Mutating a nanobody against the antitoxin HicB

The nanobody studied here covers a patch of the bacterial antitoxin HicB where a loop and strand lie alongside a helix. The strand presents an edge of backbone for hydrogen bonding, and the helix displays acidic and aromatic side chains. Every structure and outcome below is a computed prediction, and nothing has been measured.

The target sequence is: MLTYKDYIAKISFDEDENIFHGEIINLRDVITFQGSSVDELKKAFVESVDDYLNFCKTRNEKPDTPLNGFVSLQIPLDTQKKLYNAAKLSGKEFDEWAVDTLQKQAVV

The starting nanobody is: EVQLVESGGGLVQTGDSLRLSCAASGSVSEDDAMAWFRQAPGKQRELVARVAKGDTKRYADFAKVRFTISRDTAKQTVYLQMSSLRPEDTAVYYCAVFRGDDDYWGQGTQVTVSS

The two are predicted to dock like this:
């Protein structure tokens, strides 16, 4: 994954087109870029972030950031049921229990 | 002194596809950004899609699955391919070019999606 100015990009390789695709993650809008080499891809990533930030500035709009305190996860149904049961047994609201649990596992 | 002419709007039915085109006159380089905006009656103009230097693209959340922006730099033309149209897509669609600190806008093309 690539990082620039706190933005994070997911990279994939398109075997059919023989090109790298990038997408900036955890934003409301979709921002994509591409490159035919690692150097082109990294340059395209930096340019896509700078274009996004400059465009937001010229329109007096606050840009989204991937690290804004929100994460959306797709969880298998059986696991989701177990997580809700664990929170219930702890006596906490789900969001509170989940954040507390994640904080305990996040070891720096 | 960039002039923009949109075309391809019209009346269509829910589920239809439509391709908008915008031709620029005057000098537009591959470093300039081109975009589609839309404005429904009583609403603020909102970004639909933008293509910038290096073919970097940005889509509004409502457009990310159903709409595709592309451009032909040699023809100085930007396209918006719209599919699976819905009544809420009814709006005037505007083409824009952003060059440095300047922005240029077309007069717009009406898209009306009936149920």
């Amino acid at each position: 994954m690539l990082t620039y100015k706190d933005y994070i990009a997911k990279i994939s390789f398109d075997e059919d087109e023989n090109i790298f695709h990038g997408e900036i993650i955890n934003l409301r809008d979709v921002i994509t870029f591409q490159g035919s080499s690692v150097d082109e891809l990294k340059k395209a990533f930096v340019e896509s972030v700078d274009d996004y930030l400059n465009f937001c500035k010229t329109r007096n709009e606050k840009p989204d950031t991937p690290l804004n305190g929100f994460v959306s996860l797709q969880i298998p149904l059986d696991t989701q049921k177990k997580l809700y049961n664990a929170a219930k047994l702890s006596g906490k609201e789900f969001d509170e229990w989940a954040v507390d649990t994640l904080q305990k596992q996040a070891v720096v | 002194e960039v002039q923009l002419v949109e075309s391809g709007g019209g009346l269509v039915q829910t589920g239809d596809s439509l391709r908008l085109s915008c031709a620029a006159s005057g000098s537009v380089s591959e470093d300039d950004a081109m975009a589609w905006f839309r404005q429904a009656p009583g609403k603020q103009r909102e970004l639909v899609a933008r293509v910038a230097k290096g073919d970097t693209k940005r889509y509004a959340d409502f457009a990310k699955v159903r709409f595709t922006i592309s451009r032909d730099t040699a023809k100085q033309t930007v396209y918006l391919q719209m599919s699976s149209l819905r009544p809420e897509d009814t709006a005037v669609y505007y083409c824009a070019v952003f060059r440095g600190d300047d922005d240029y806008w077309g007069q717009g093309t009406q898209v009306t999606v009936s149920s």

Residues are numbered sequentially along each chain, without an antibody numbering scheme. At the start, the binder's CDR2 runs along the target's strand, with K57 and Y59 pairing backbone to backbone with target T32 and V30. Binder R50 and R58 form salt bridges with target D51 and D29, and F98 in CDR3 rests against target F55. Each round mutates the binder and compares the result with the incumbent, the best design so far.

Round 1 tries R50->H/R58->Y, and predicted binding worsens sharply. The variant cannot be placed reliably on the target, so its contacts are unknown. Both arginines paired with target aspartates, and losing those charges is a plausible cause, though the two mutations cannot be separated.

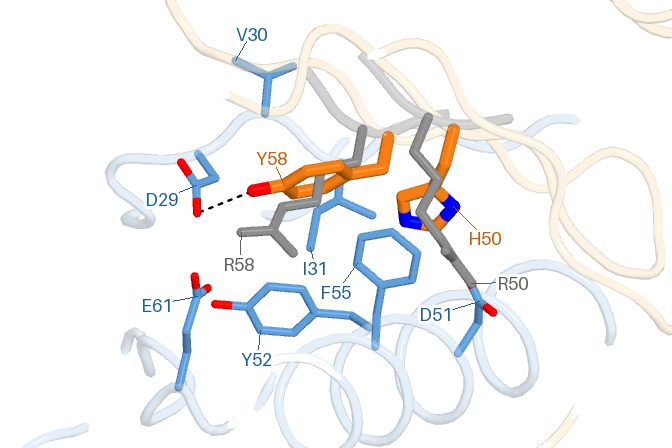
R50->H/R58->Y near target D29, D51, Y52 and F55, with old side chains gray, new ones orange and target residues blue. Dashes in these pictures mark polar contacts in a single prediction; the text goes by what most predictions agree on, which may be fewer bonds.

In round 2, the predicted effect of K57->M/R58->N is detrimental. Again the pose is uncertain. K57 bonded through its backbone, which methionine could also do, so suspicion falls on the shorter, neutral N58, which may not replace arginine against target D29, I31 and Y52.

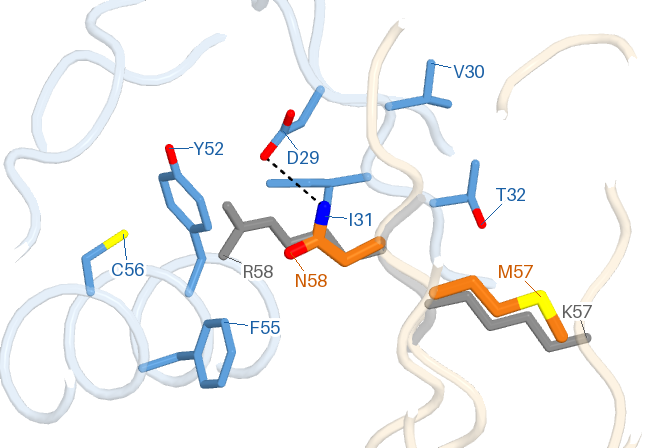
K57->M/R58->N beside target D29, I31, T32 and Y52.

Round 3 makes R50->T, which is predicted to destabilize the complex greatly. No dependable pose emerges. This single mutation shows that R50 matters, probably because its long side chain both lies against target F55 and carries a positive charge to D51. Threonine has neither the reach nor the charge.

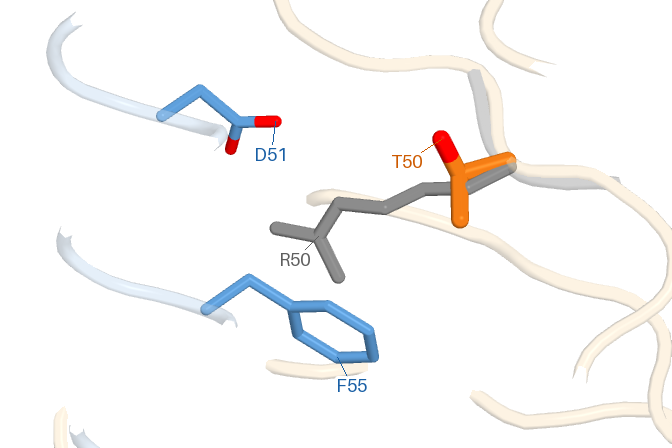
R50->T near target D51 and F55, overlaid on the earlier pose.

Given R50->L/F98->L in round 4, predicted binding drops steeply. The model finds no convincing arrangement. Both original residues touched target F55, and although leucine is hydrophobic, it offers no charge for D51 and no ring to set against F55.

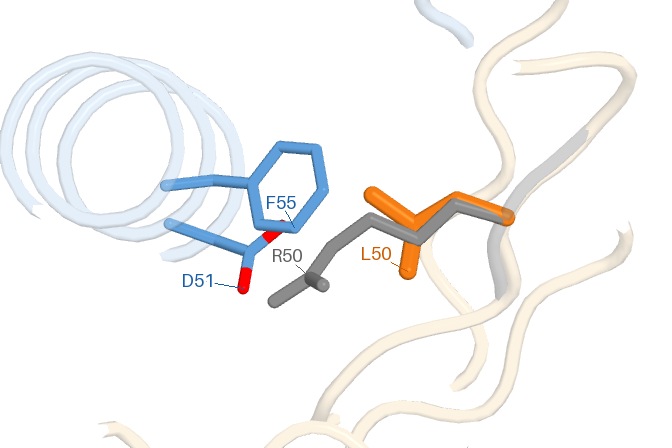
R50->L near target D51 and F55, overlaid on the earlier pose.

The A52->G variant of round 5 is predicted to perform far worse than the incumbent. Its placement is uncertain, and alanine only grazed target D51, so the contacts do not explain the loss. Glycine may make CDR2 too flexible.

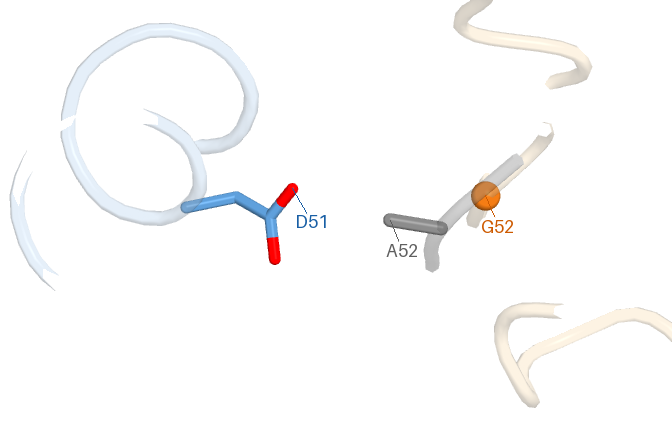
A52->G beside target D51.

With R50->N/Y59->N in round 6, the predicted verdict is much worse binding. No pose can be trusted. Asparagine could in principle keep the backbone bond from position 59 to target V30, but at position 50 it cannot make the salt bridge with D51.

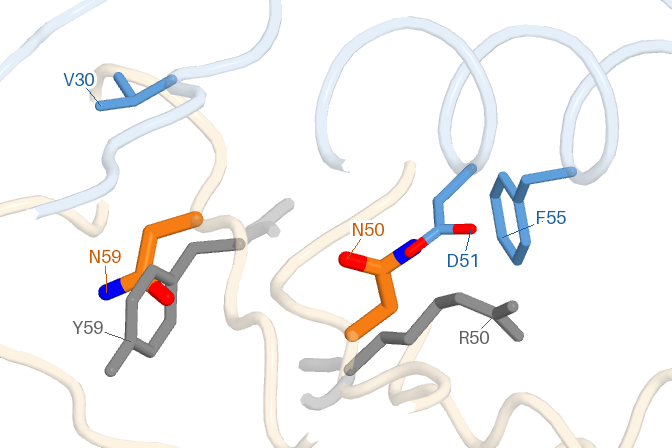
R50->N/Y59->N near target V30, D51 and F55.

Round 7 tests A52->T/K53->A, and the computed effect is strongly detrimental. The complex is poorly defined. The original residues only brushed target D51 and E47, so contacts explain little. Crowding by the branched threonine and loss of positive charge near an acidic surface are both possible.

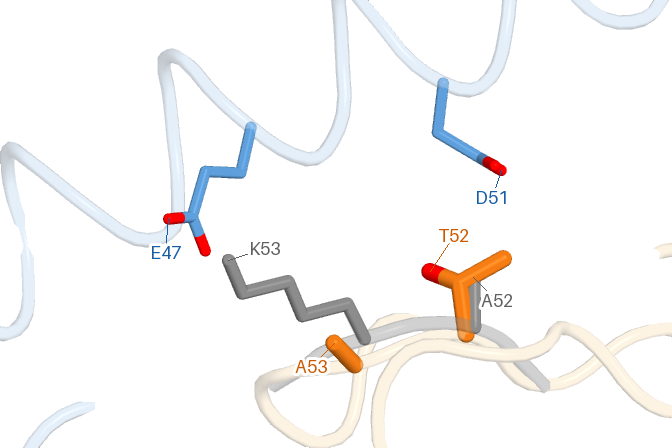
A52->T/K53->A near target E47 and D51, overlaid on the earlier pose.

In round 8, R50->S/F98->W is expected to destabilize the complex severely. There is no reliable pose in which to judge whether tryptophan fits against target F55. Serine gives up the salt bridge with D51, which may be explanation enough.

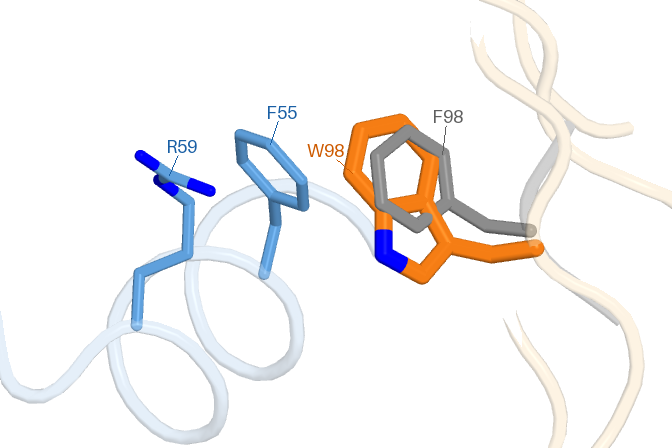
F98->W near target F55 and R59, overlaid on the earlier pose.

Round 9 makes Y59->L, and predicted binding rises. Leucine keeps the backbone hydrogen bond to target V30, while the binder's framework gains contacts, L47 with target F55 and D61 with target R28. The smaller side chain may let the nanobody settle closer. This variant becomes the incumbent.

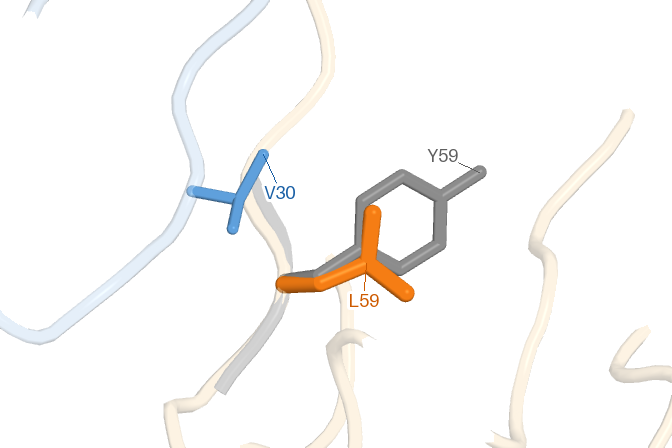
Y59->L beside target V30.

Round 10 tries R58->Y/L59->Y, which is predicted to perform far worse than the incumbent. The variant has no well-defined pose. It undoes the leucine and also trades the salt bridge with target D29 for a bulky ring. Since the starting design docked with Y59, Y58 is the likely reason the pose is lost.

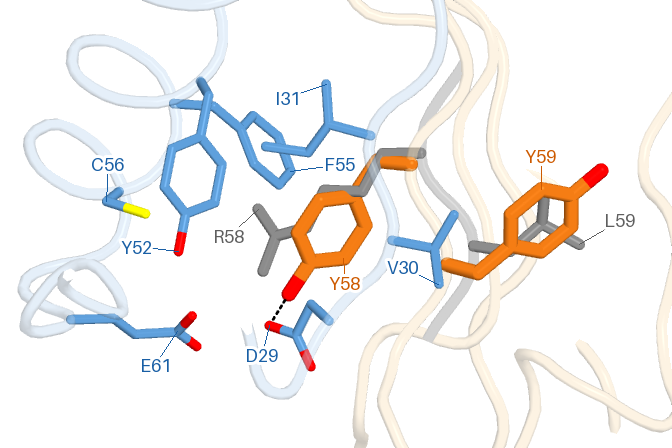
R58->Y/L59->Y near target D29, V30, I31 and Y52.

For A52->P/T56->L in round 11, predicted binding worsens greatly. No credible pose is found. Leucine lacks the hydroxyl of T56, which hydrogen-bonded to the backbone of target T32, and proline may distort CDR2. Either could contribute.

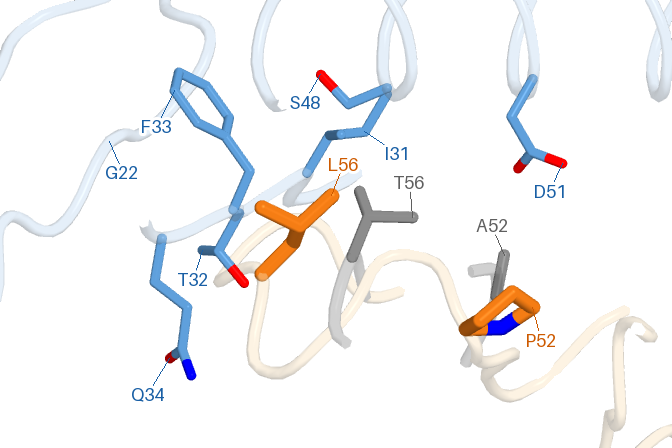
A52->P/T56->L near target T32, S48 and D51, overlaid on the earlier pose.

The predicted effect of K53->R/L59->Y in round 12 is unfavorable. Arginine turns a glancing contact with target E47 into a salt bridge, and tyrosine keeps the backbone bond to V30 while leaning against that residue. Binder D61, however, loses touch with target R28. The new salt bridge apparently does not make up for giving up leucine.

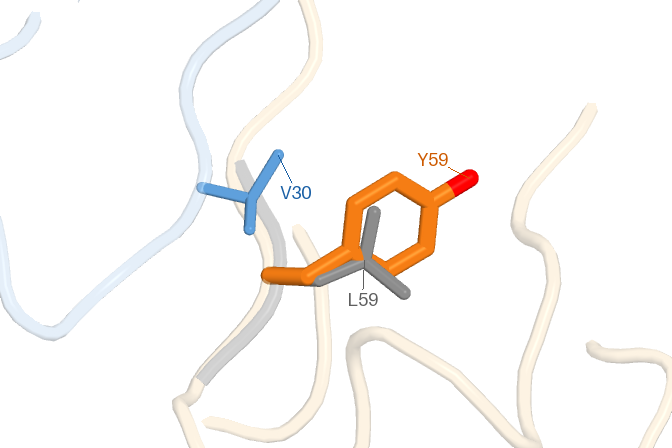
L59->Y beside target V30.

Round 13 introduces R50->L/G54->R, predicted to destabilize the complex greatly. L50 still touches target F55, but the salt bridge with D51 is gone. Where glycine skimmed target Q34, R54 reaches A44 and pairs with E47, yet also sits close to the like charge of target K43. Binder D55 gains contact with Q34, T56 shifts its hydrogen bond from T32 to S48, and L47 leaves F55. A charge pair elsewhere does not seem to replace the one at position 50.

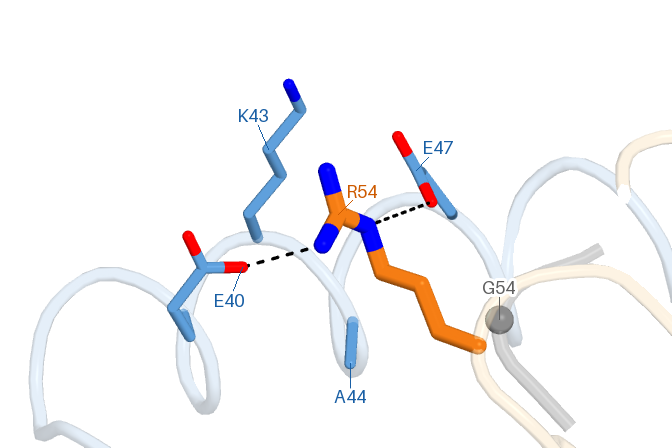
G54->R among target E40, K43, A44 and E47.

Given D55->N/R58->H in round 14, predicted binding rises. Aspartate only skimmed target T32 and Q34, whereas asparagine, whose amide can donate a hydrogen bond, bonds to Q34 and rests against it. Histidine exchanges the salt bridge with target D29 for a hydrogen bond, keeps contact with I31 and Y52, and adds F55. Binder T56 moves its hydrogen bond from T32 to S48, K64 bonds to the backbone of target R28, and F98 loses F55. Either mutation may be responsible, and both are carried forward.

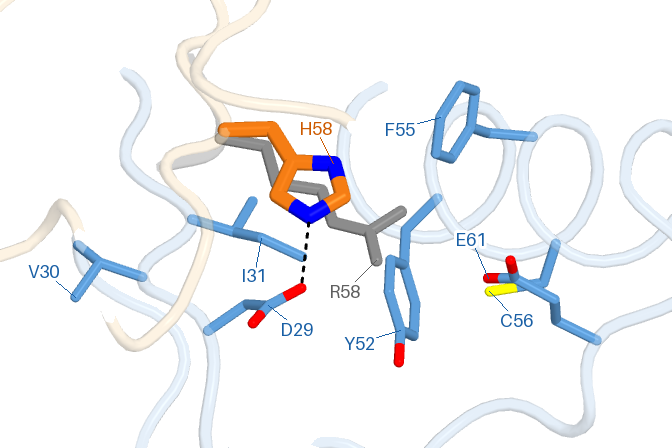
R58->H among target D29, I31, Y52 and F55.

The R50->Y/N55->D variant of round 15 is predicted to perform far worse than the incumbent. Tyrosine lies against target F55 but makes no salt bridge with D51. Aspartate loses the hydrogen bond to Q34, and binder T56 loses its bond to S48. Covering F55 from position 50 appears insufficient, though the reversion may share the blame.

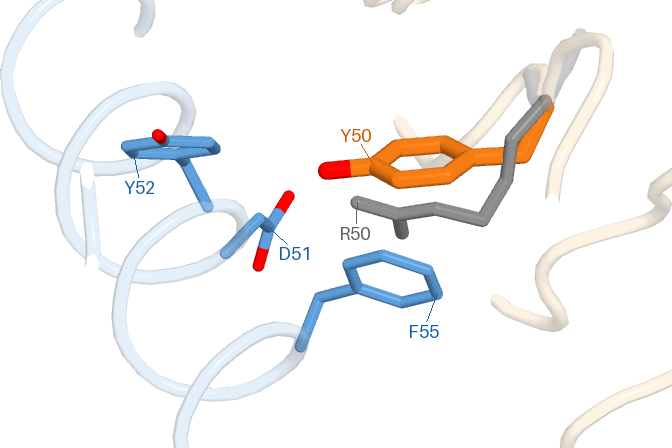
R50->Y near target D51, Y52 and F55.

Round 16 makes H58->Y, and the predicted verdict is much weaker binding. Tyrosine still hydrogen-bonds to target D29 and touches I31 and Y52, but loses F55, while binder K53 gains contact with E47. So small a shift hardly explains so large a loss. The larger ring may fit poorly, consistent with rounds 1 and 10.

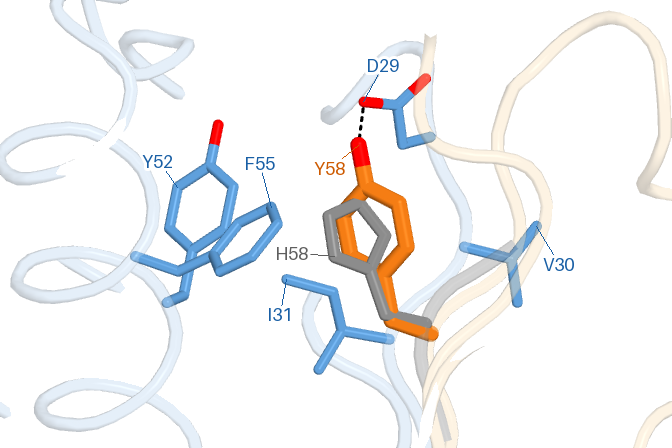
H58->Y among target D29, I31, Y52 and F55.

In round 17, the predicted effect of T56->I/D103->L is favorable. Isoleucine gives up the hydrogen bond to target S48 but lies against both S48 and E47. In CDR3, D103 had no steady contact, and leucine only brushes target R59. Binder F98 regains F55, while K64 loses its bond to R28. Better nonpolar packing may explain the gain, but neither mutation is tested alone. Both join the incumbent.

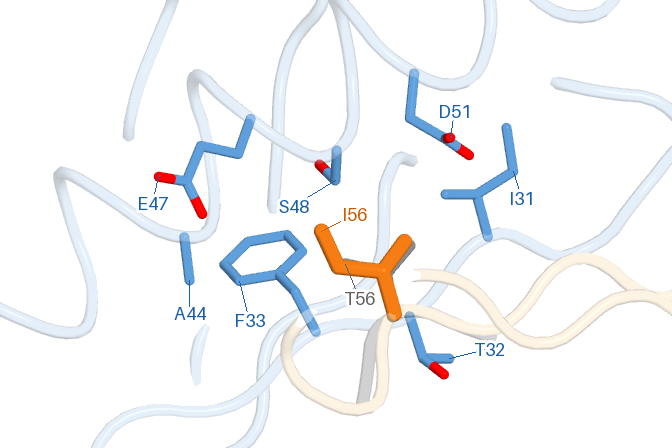
T56->I near target T32, A44, E47 and S48.

Round 18 tries R50->K/L59->D, which is predicted to destabilize the complex severely. The pose becomes unreliable. Lysine keeps the charge but lacks the flat guanidinium group that may suit target D51 and F55. Aspartate, meanwhile, puts a charge beside the nonpolar target V30, so lysine cannot be blamed alone.

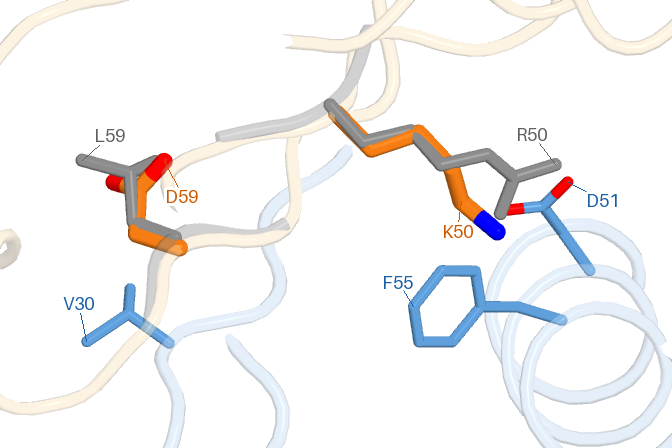
R50->K/L59->D near target V30, D51 and F55, overlaid on the earlier pose.

Given I56->K/F98->Y in round 19, predicted binding stays about level. Lysine leaves target S48, touches A44 and forms a salt bridge with E47, and binder K64 regains its bond to R28. Tyrosine only grazes target F55, where phenylalanine lay against both F55 and T58. Gains and losses may cancel, and the incumbent stays.

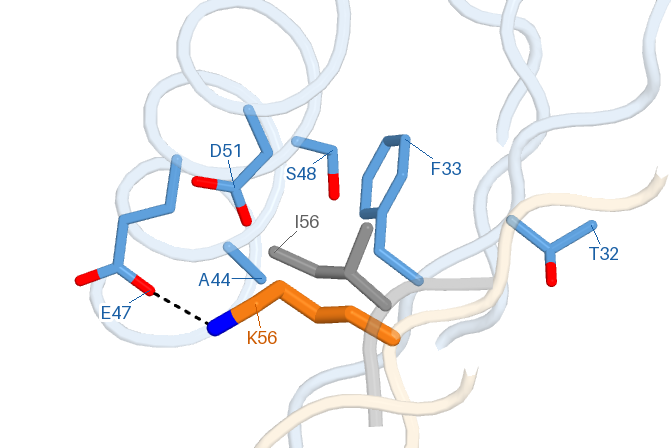
I56->K near target A44, E47 and S48.

The best design is therefore that of round 17, carrying D55->N/T56->I/R58->H/Y59->L/D103->L. It has a confidently modelled interface and is predicted to bind far better than the start.

Its sequence is: EVQLVESGGGLVQTGDSLRLSCAASGSVSEDDAMAWFRQAPGKQRELVARVAKGNIKHLADFAKVRFTISRDTAKQTVYLQMSSLRPEDTAVYYCAVFRGDDLYWGQGTQVTVSS

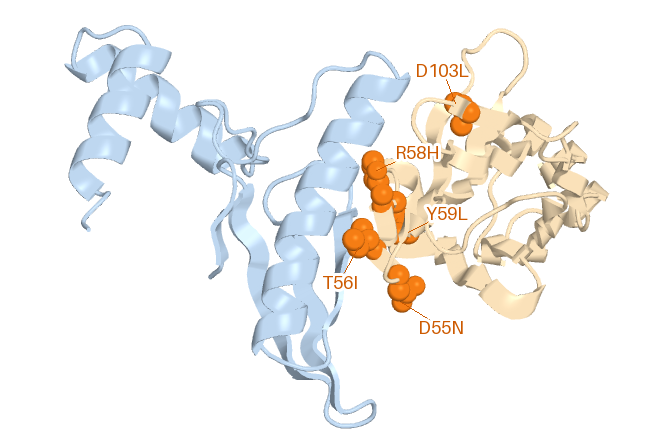
The whole final complex, with the target pale blue, the binder pale orange and side chains that differ from the start as orange spheres.

For this target, the predictions favor a CDR2 that pairs with the exposed strand, through the backbones of binder positions 57 and 59, while its side chains reach the helix. Position 50 wants arginine, joining target D51 and F55, and every variant that replaces it fares far worse. Position 58 suits histidine, which bonds to target D29 and meets I31, Y52 and F55, and position 59 prefers leucine to tyrosine. Binder F37, L47 and F98 complete the nonpolar cover of target F55.

With less certainty, because they arrive in pairs, the predictions favor an amide at binder position 55 facing target Q34, isoleucine at 56 against E47 and S48, and leucine at 103. They argue against tyrosine at 58 and against disturbing A52, especially with glycine. They also give little reason to chase a salt bridge with target E47, since no variant that gains one improves on its incumbent.